Side-chain changes in a nanobody designed against MraZ

MraZ is a bacterial transcriptional regulator. The site in question is largely helical, with a few strand and loop residues alongside, and mixes hydrophobic side chains with polar and charged ones. The binder is a 126-residue nanobody. Every structure and effect described here comes from computational prediction, and none has been measured.

Target sequence: MLIGEYTGKVGEKKRVSLPSKFREELGDEIILTRGYEDALIVVNKKLWESIASEVMNGSFIDKNIRDTSRFLVGGAKEIELDTQGRFVIPQALFEHADLDDEVVFIGLVNWIEIWDKKKWEERLEYLKENSDKIASEISKMNKQVNG

Starting nanobody: EVQLVESGGGLVQPGGSLRLSCAASGFGIEFVPVSWVRQAPGKGLEWIGRIETTGSTYYNPSLKSLVTISRDNSKNTLYLQMNSLRAEDTATYYCARPSIIAAIMGSPDAYELAYWGQGTTVTVSS

Predicted starting complex, target first:
């Protein structure tokens, strides 16, 4: 289970260290791509295959399916960890997340997000201020299936 | 291809128990919440419950004492255990899940059930 927040520094050539606890859980084949909200996502191969299968289940004529593919699949890169557990963030992904000198790795059970640290701090403040609203929206979504 | 296949339905006597299976393919069942839903003859859909990616389970309050949802990730299979069955539990039982992409992206539509199995029929009769 991928859980917790870990701060990291961006080194030379846009290298970052994958937290060792996350490396142990993710295994050897790890995909980095664009996430929504100006973050990156890191997924293992099995989750990546599930995402790809869902994209392929849609009609290629549907513009939304094509745009989803461009966003998630078109930006994807299998990351290569060095012996110290570091990897390079490609320039395009670095720019997508507007990364600077510090990042936060956030475990979300089955995947990881990478945020710019300052942007994460702003997002976390928003979440704290809107916690009741967020809980209410989740309750409404659950009731849609129940009627 | 994303598929959900229910099995284990059949004829059972009142007061009996039954375990239904939902075999998933084309995705890992640990990556998305998966629900059980039923439809009695001539009636609308009734939500039974859901297992979250964390393994936490949530149930329709009217059915909570009668049903248990579990999963086996190594078999990529979801289960519905039903006990103390009554005639009104006669229905077609479906497993269903939302979009994994919608769930990862935090979309409000992440809880809409986008992928459904064909169902398995349970008949509770003497």
């Amino acid at each position: 289970m991928l859980i917790g927040e870990y701060t990291g520094k961006v080194g030379e050539k846009k290298r970052v260290s994958l937290p060792s606890k996350f490396r142990e859980e993710l295994g050897d084949e790890i995909i980095l791509t664009r996430g929504y909200e100006d973050a990156l996502i890191v997924v293992n191969k099995k989750l990546w295959e599930s995402i790809a299968s869902e994209v392929m289940n849609g009609s290629f004529i549907d513009k939304n399916i094509r745009d989803t593919s461009r966003f998630l699949v078109g930006g994807a890169k299998e990351i290569e960890l060095d012996t110290q557990g570091r990897f390079v963030i490609p320039q395009a992904l670095f720019e997508h997340a507007d990364l600077d000198d510090e990042v936060v790795f956030i475990g979300l059970v089955n995947w990881i997000e990478i945020w710019d640290k300052k942007k994460w701090e702003e997002r976390l403040e928003y979440l704290k201020e809107n916690s009741d609203k967020i809980a209410s929206e989740i309750s409404k979504m659950n009731k849609q299936v129940n009627g | 291809e994303v598929q959900l296949v229910e099995s284990g339905g059949g004829l059972v006597q009142p007061g009996g128990s039954l375990r239904l299976s939902c075999a998933a393919s084309g995705f890992g069942i640990e990556f998305v919440p998966v629900s059980w839903v039923r439809q009695a003859p001539g009636k609308g859909l009734e939500w039974i419950g859901r297992i979250e990616t964390t393994g936490s389970t949530y149930y329709n309050p009217s059915l909570k004492s009668l049903v248990t949802i579990s999963r086996d990730n190594s078999k990529n299979t979801l289960y519905l255990q039903m006990n103390s069955l009554r005639a009104e539990d006669t229905a077609t039982y479906y497993c269903a899940r939302p979009s994994i992409i919608a769930a990862i992206m935090g979309s409000p539509d992440a809880y809409e059930l986008a992928y459904w199995g064909q169902g398995t029929t349970v008949t509770v009769s003497s």

Residues are numbered sequentially along each chain, without an antibody numbering scheme. In the starting model, the binder's CDR1 runs past target K46, L47, S50 and S53, and CDR2 touches target V109. CDR3 surrounds target E54 and extends onto a hydrophobic surface that includes I41, I51, L72 and W111. Each mutant is made from, and compared with, the best design so far, which I call the reference.

The first mutant is Y115D, at the end of CDR3. Carrying it, the modelled complex appears less stable than the reference. The tyrosine lies against target E54, whereas the aspartate finds no lasting partner, and a backbone hydrogen bond between binder V2 and target N57 also disappears. Losing the ring's contact is a plausible cause, and a negative charge near a glutamate may add to the cost. The tyrosine stays.

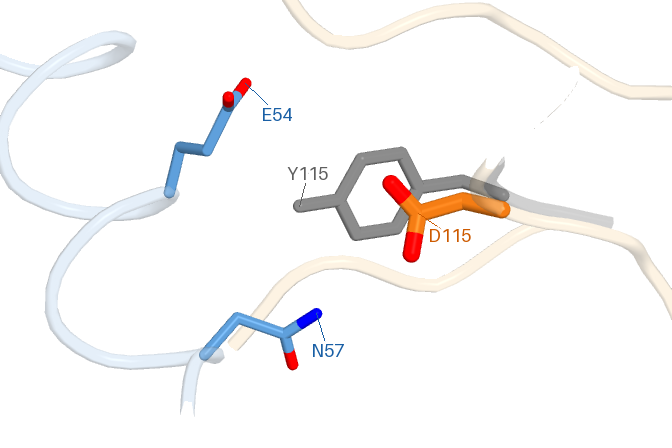
Y115D beside target E54 and N57, with the old side chain in gray, the new one in orange and target residues in blue. These views use one predicted model apiece and draw its polar contacts as dashes; the text follows the consensus of the predictions, so the two can differ.

Y115R puts the opposite charge at the same position. Should it be adopted, the target is predicted to be held more weakly. Arginine could in principle pair with target E54, but it makes no steady contact, and the tyrosine's packing is gone. Since both charges do worse, the likelier common cause is loss of the aromatic ring. The reference is unchanged.

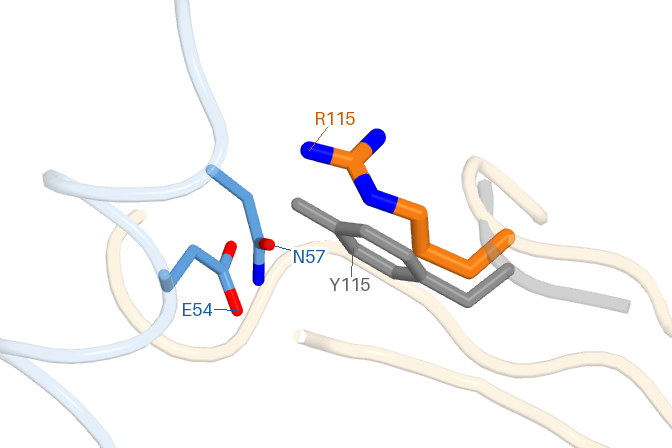
Y115R beside target E54 and N57.

T53S+S107L changes CDR2 and CDR3 together. For this binder, the pair is predicted to help binding. Binder T53 only grazes target V109 and N110, while the serine hydrogen-bonds to N110, and binder F31 gains a backbone hydrogen bond to the same residue. Removing threonine's methyl may give the hydroxyl more freedom to line up. Neither serine nor leucine at binder position 107 holds a contact in this model. The visible change is thus around the new serine, but neither mutation is tested alone, so the credit belongs to the pair. Both are carried forward.

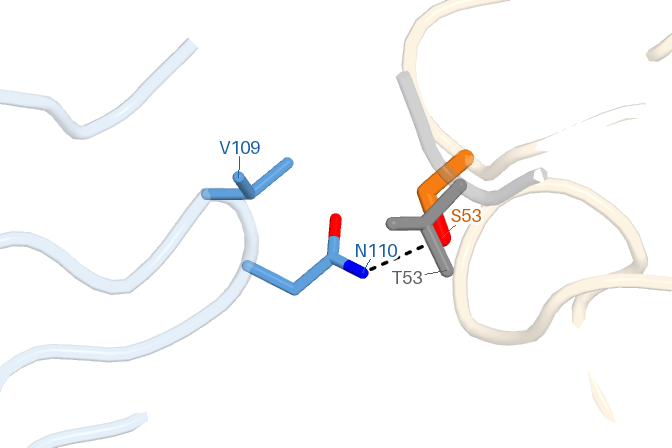
T53S with target V109 and N110.

Next is V34M in CDR1. Relative to the reference, it leaves the computed association essentially unaltered. Neither valine nor the longer methionine engages the target, so there is no contact to gain or lose. The valine is retained.

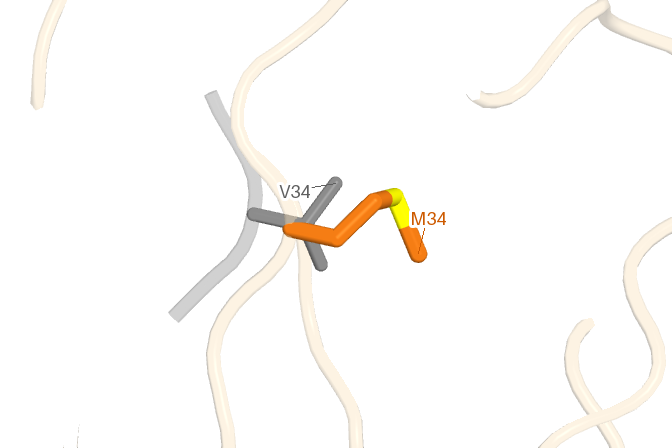
V34M, with no target residue close enough to be drawn.

The I101M mutant, in CDR3, is expected to bind less avidly than the reference. The isoleucine sits among target I51, E54, V55, T68 and L72. Methionine still touches the last three and has a backbone hydrogen bond to E54, but no longer packs against I51 or E54. Both side chains are hydrophobic, which points to shape: a flexible, unbranched chain probably fills this space less well than a compact, branched one. The mutation is dropped.

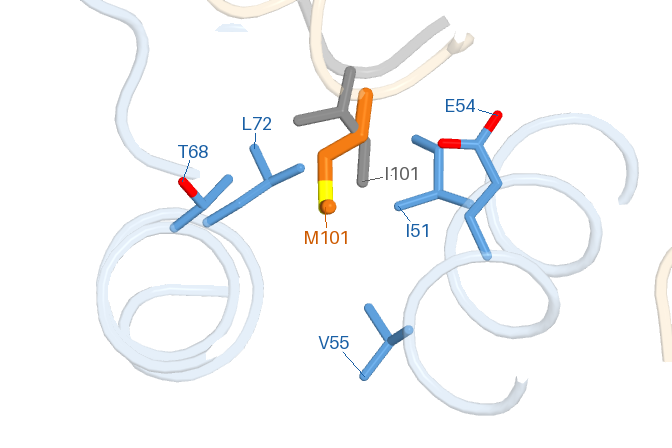
I101M among target I51, E54, V55, T68 and L72.

For E112A, also in CDR3, the model gives about the same binding as before. The glutamate rests against target N146, near the end of that chain, and alanine gives up this contact. Meanwhile binder E30 gains a backbone hydrogen bond to target N110. Either the N146 contact is worth little or the changes offset each other. The reference keeps its glutamate.

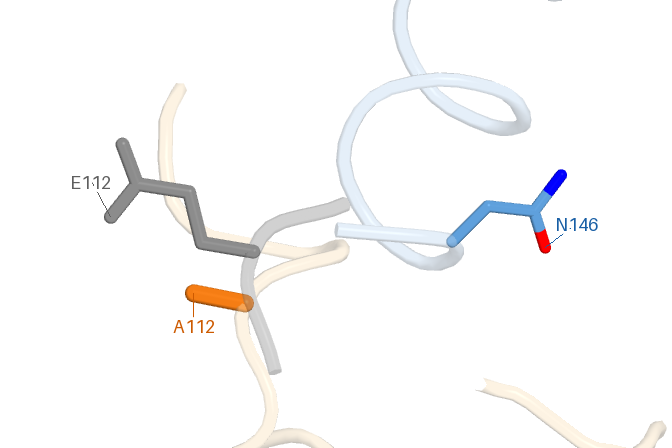
E112A next to target N146.

With R97H at the base of CDR3, the predicted complex looks less stable than the reference. Arginine forms a salt bridge with target E54, while histidine, shorter and mostly uncharged at neutral pH, makes no lasting contact. The backbone hydrogen bonds from binder V2 to target N57 and from binder F31 to target N110 go too. Binder E30 gains one to N110 and binder I104 reaches target L47, but these apparently do not make up for the losses. The arginine remains.

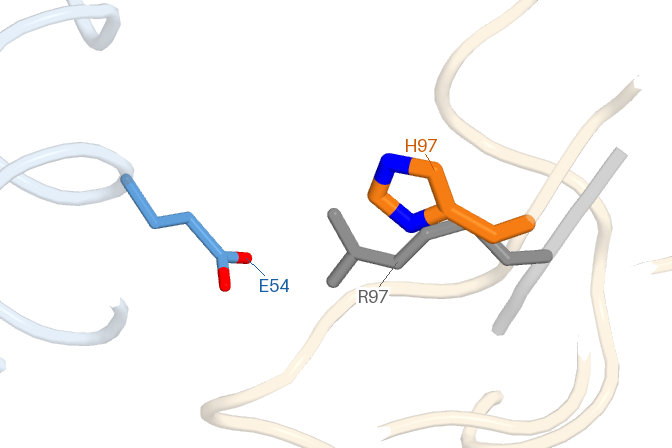
R97H and target E54.

If S99W is adopted, two residues further along CDR3, the modelled hold on the target weakens. The serine hydrogen-bonds to target E54. Tryptophan instead presses against target E54 and I65, and the nanobody shifts its position. New contacts form, including binder I100 with target S50 and binder W47 with target N146, but binder V2 lets go of target N57. The likely lesson is that this spot suits a small polar group, and that a bulky ring fits only by moving the rest of the interface. The serine stays.

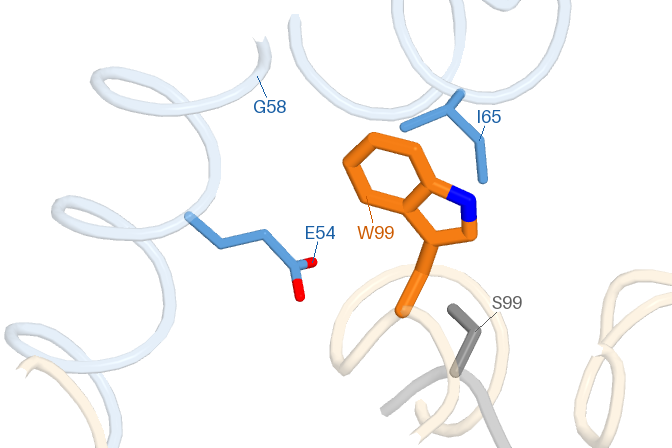
S99W with target E54, G58 and I65.

In this binder, the CDR3 mutation Y111Q is computed to help binding. The tyrosine leans on target M141, whereas the glutamine has no steady partner in this model. Elsewhere, binder M105 picks up a contact with target G35. Removing the ring might let the loop settle better, but the contacts do not clearly explain the gain. Y111Q joins T53S+S107L in the reference.

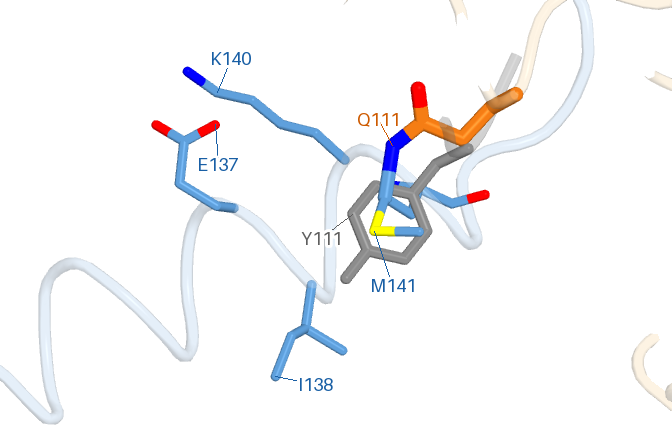
Y111Q near target E137, I138, K140 and M141.

Relative to that reference, I101L weakens the predicted association. Leucine keeps the backbone hydrogen bond to target E54 and the packing with E54 and T68, and it touches V55, but it loses I51 and L72. Its neighbours are affected as well: binder I104 comes away from target I41, and binder M105 from target G35. Leucine and isoleucine are isomers, so simply moving the branch one carbon outward seems enough to loosen this stretch of CDR3. The isoleucine is kept.

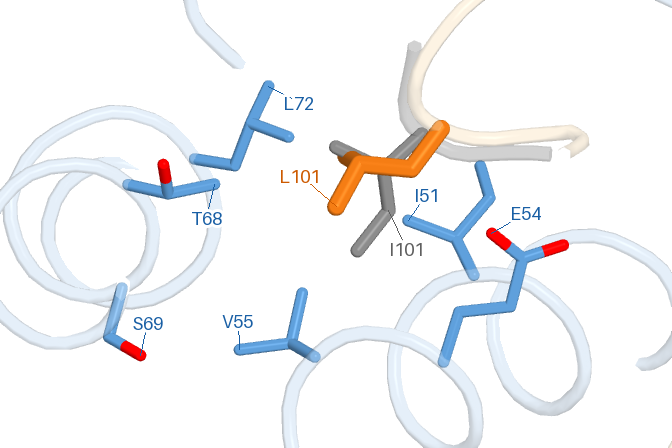
I101L among target I51, E54, V55, T68, S69 and L72.

The I101W mutant is predicted to bind far less avidly than the reference. Tryptophan hydrogen-bonds to target E54 and lies against E54, V55 and T68, but it too misses I51 and L72. Binder V2 also loses its contacts with target S53 and N57. The indole is probably too large to sit where isoleucine does, so its extra hydrophobic surface is of little use. It is not carried forward.

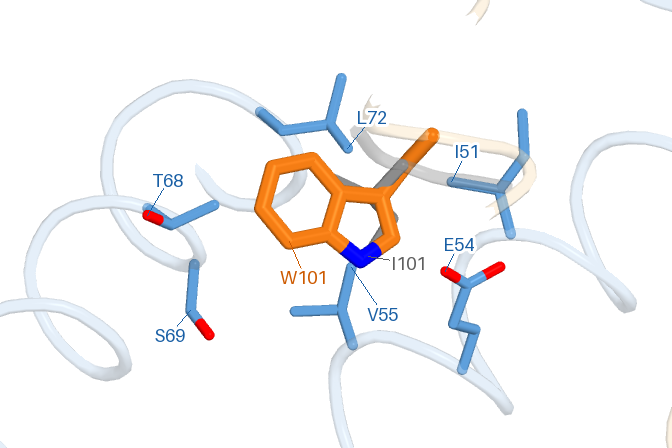
I101W among target I51, E54, V55, T68, S69 and L72.

For M105F, in the middle of CDR3, the model's verdict is impaired binding. Methionine spans target G35, Y36, T68 and F71. Phenylalanine keeps G35 and Y36 but trades T68 and F71 for L72. A flexible chain may follow this uneven surface between strand and helix better than a flat, rigid ring can. The methionine stays.

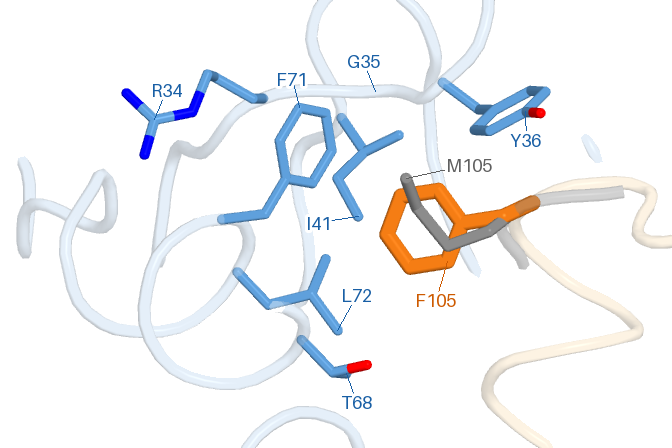
M105F with target R34, G35, Y36, I41, T68, F71 and L72.

G28P+Q111G alters CDR1 and CDR3 at once. Carrying both, the computed complex appears less stable than the reference. Binder G28 makes a backbone hydrogen bond to target S50, while proline only brushes K46 and S50. Nearby, binder E30 loses its salt bridge to target K46, and binder F31 its packing against target N110. Proline lacks an amide hydrogen and restricts the backbone, which could account for this. Binder position 111 has no firm contact before or after, but glycine there could make CDR3 floppier, so the blame cannot be assigned to one mutation. Neither is kept.

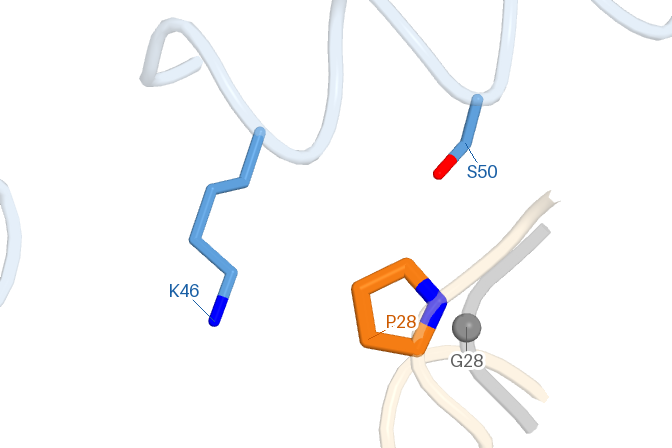
G28P beside target K46 and S50.

Should G26S be adopted in CDR1, the target is expected to be held about as tightly as before. The hydrogen bond to target S53 uses the binder's backbone, and serine preserves it. Binder Y115 also gains a contact with target S59, to no clear benefit. The position seems to tolerate a small side chain, but the reference stays as it is.

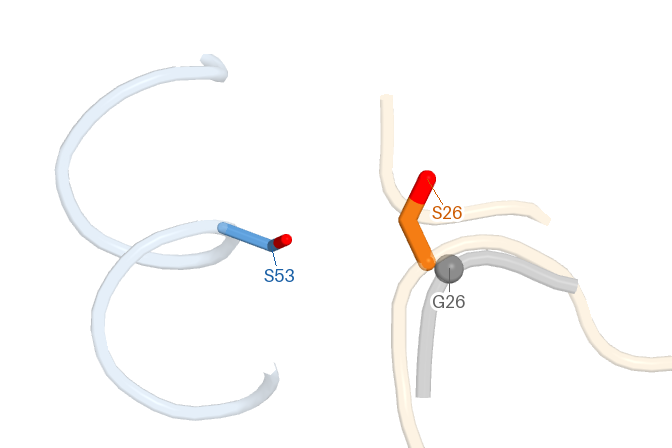
G26S beside target S53.

A103V, in CDR3, helps this binder's predicted binding. Alanine scarcely reaches target W111, while valine packs against it, and neighbouring binder I104 adds a contact with target L47. The two extra methyl groups plausibly close a small gap beside the indole and extend the hydrophobic patch that CDR3 already covers. This mutant becomes the reference.

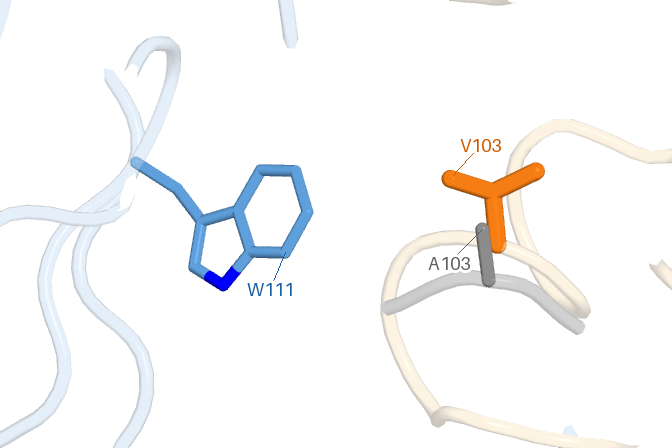
A103V next to target W111.

Relative to the new reference, I101L+Y115H greatly weakens the modelled association. Leucine touches target I51, E54 and V55, but gives up T68, S69, L72 and the backbone hydrogen bond to E54. Histidine only skims target E54, where the tyrosine rests against it, and binder I104 loses target I41. I101L alone hurts an earlier reference, as do other replacements of binder Y115, so both mutations may contribute, though Y115H is never tested separately. Both are discarded.

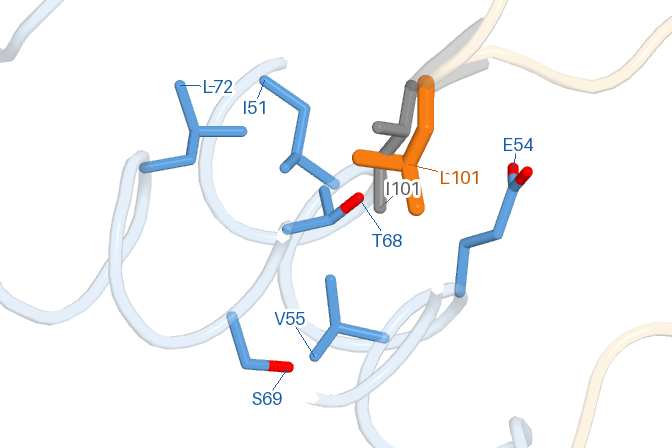
I101L, from the double mutant, among target I51, E54, V55, T68, S69 and L72.

The best design overall is T53S+A103V+S107L+Y111Q. It is predicted to bind far better than the starting nanobody, and its interface is modelled with confidence.

Final nanobody: EVQLVESGGGLVQPGGSLRLSCAASGFGIEFVPVSWVRQAPGKGLEWIGRIESTGSTYYNPSLKSLVTISRDNSKNTLYLQMNSLRAEDTATYYCARPSIIAVIMGLPDAQELAYWGQGTTVTVSS

In this model, binder L107 lies against target Y36 and T68, and binder Q111 touches target M141. Neither residue has a steady contact when first introduced, so the details of any single model deserve some caution.

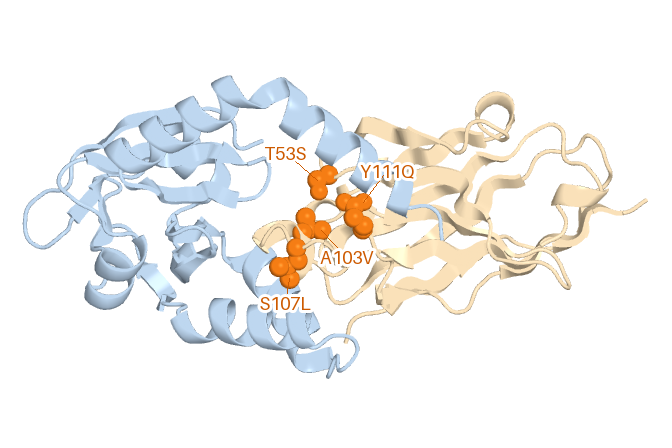
The whole final complex, with the target in pale blue, the binder in pale orange and the side chains that differ from the start as orange spheres.

So what does MraZ want from a binder? The predictions favor a closely fitted hydrophobic CDR3. On the binder, that means isoleucine at 101 against target I51, T68 and L72, valine at 103 and isoleucine at 104 against target W111, and flexible methionine at 105 across target Y36 and F71. They also favor surrounding target E54, with arginine at binder position 97 for the salt bridge, a small hydrogen-bonding serine at 99, and tyrosine at 115. At the edge of the site, the best model keeps binder G28 against target S50 and binder E30 paired with target K46. Binder S53, which bonds to target N110, is favored jointly with binder L107, and glutamine is preferred to tyrosine at binder position 111.

The predictions argue against aromatic bulk at binder positions 99, 101 and 105, against either charge at 115, and against combining proline at 28 with glycine at 111. Even conservative swaps at 101 are disfavored. The small changes tried at binder positions 26, 34 and 112 matter little. Added hydrophobic volume is most clearly favored where a small side chain falls just short of a nonpolar partner, and the packing and polar bonds around it can stay intact.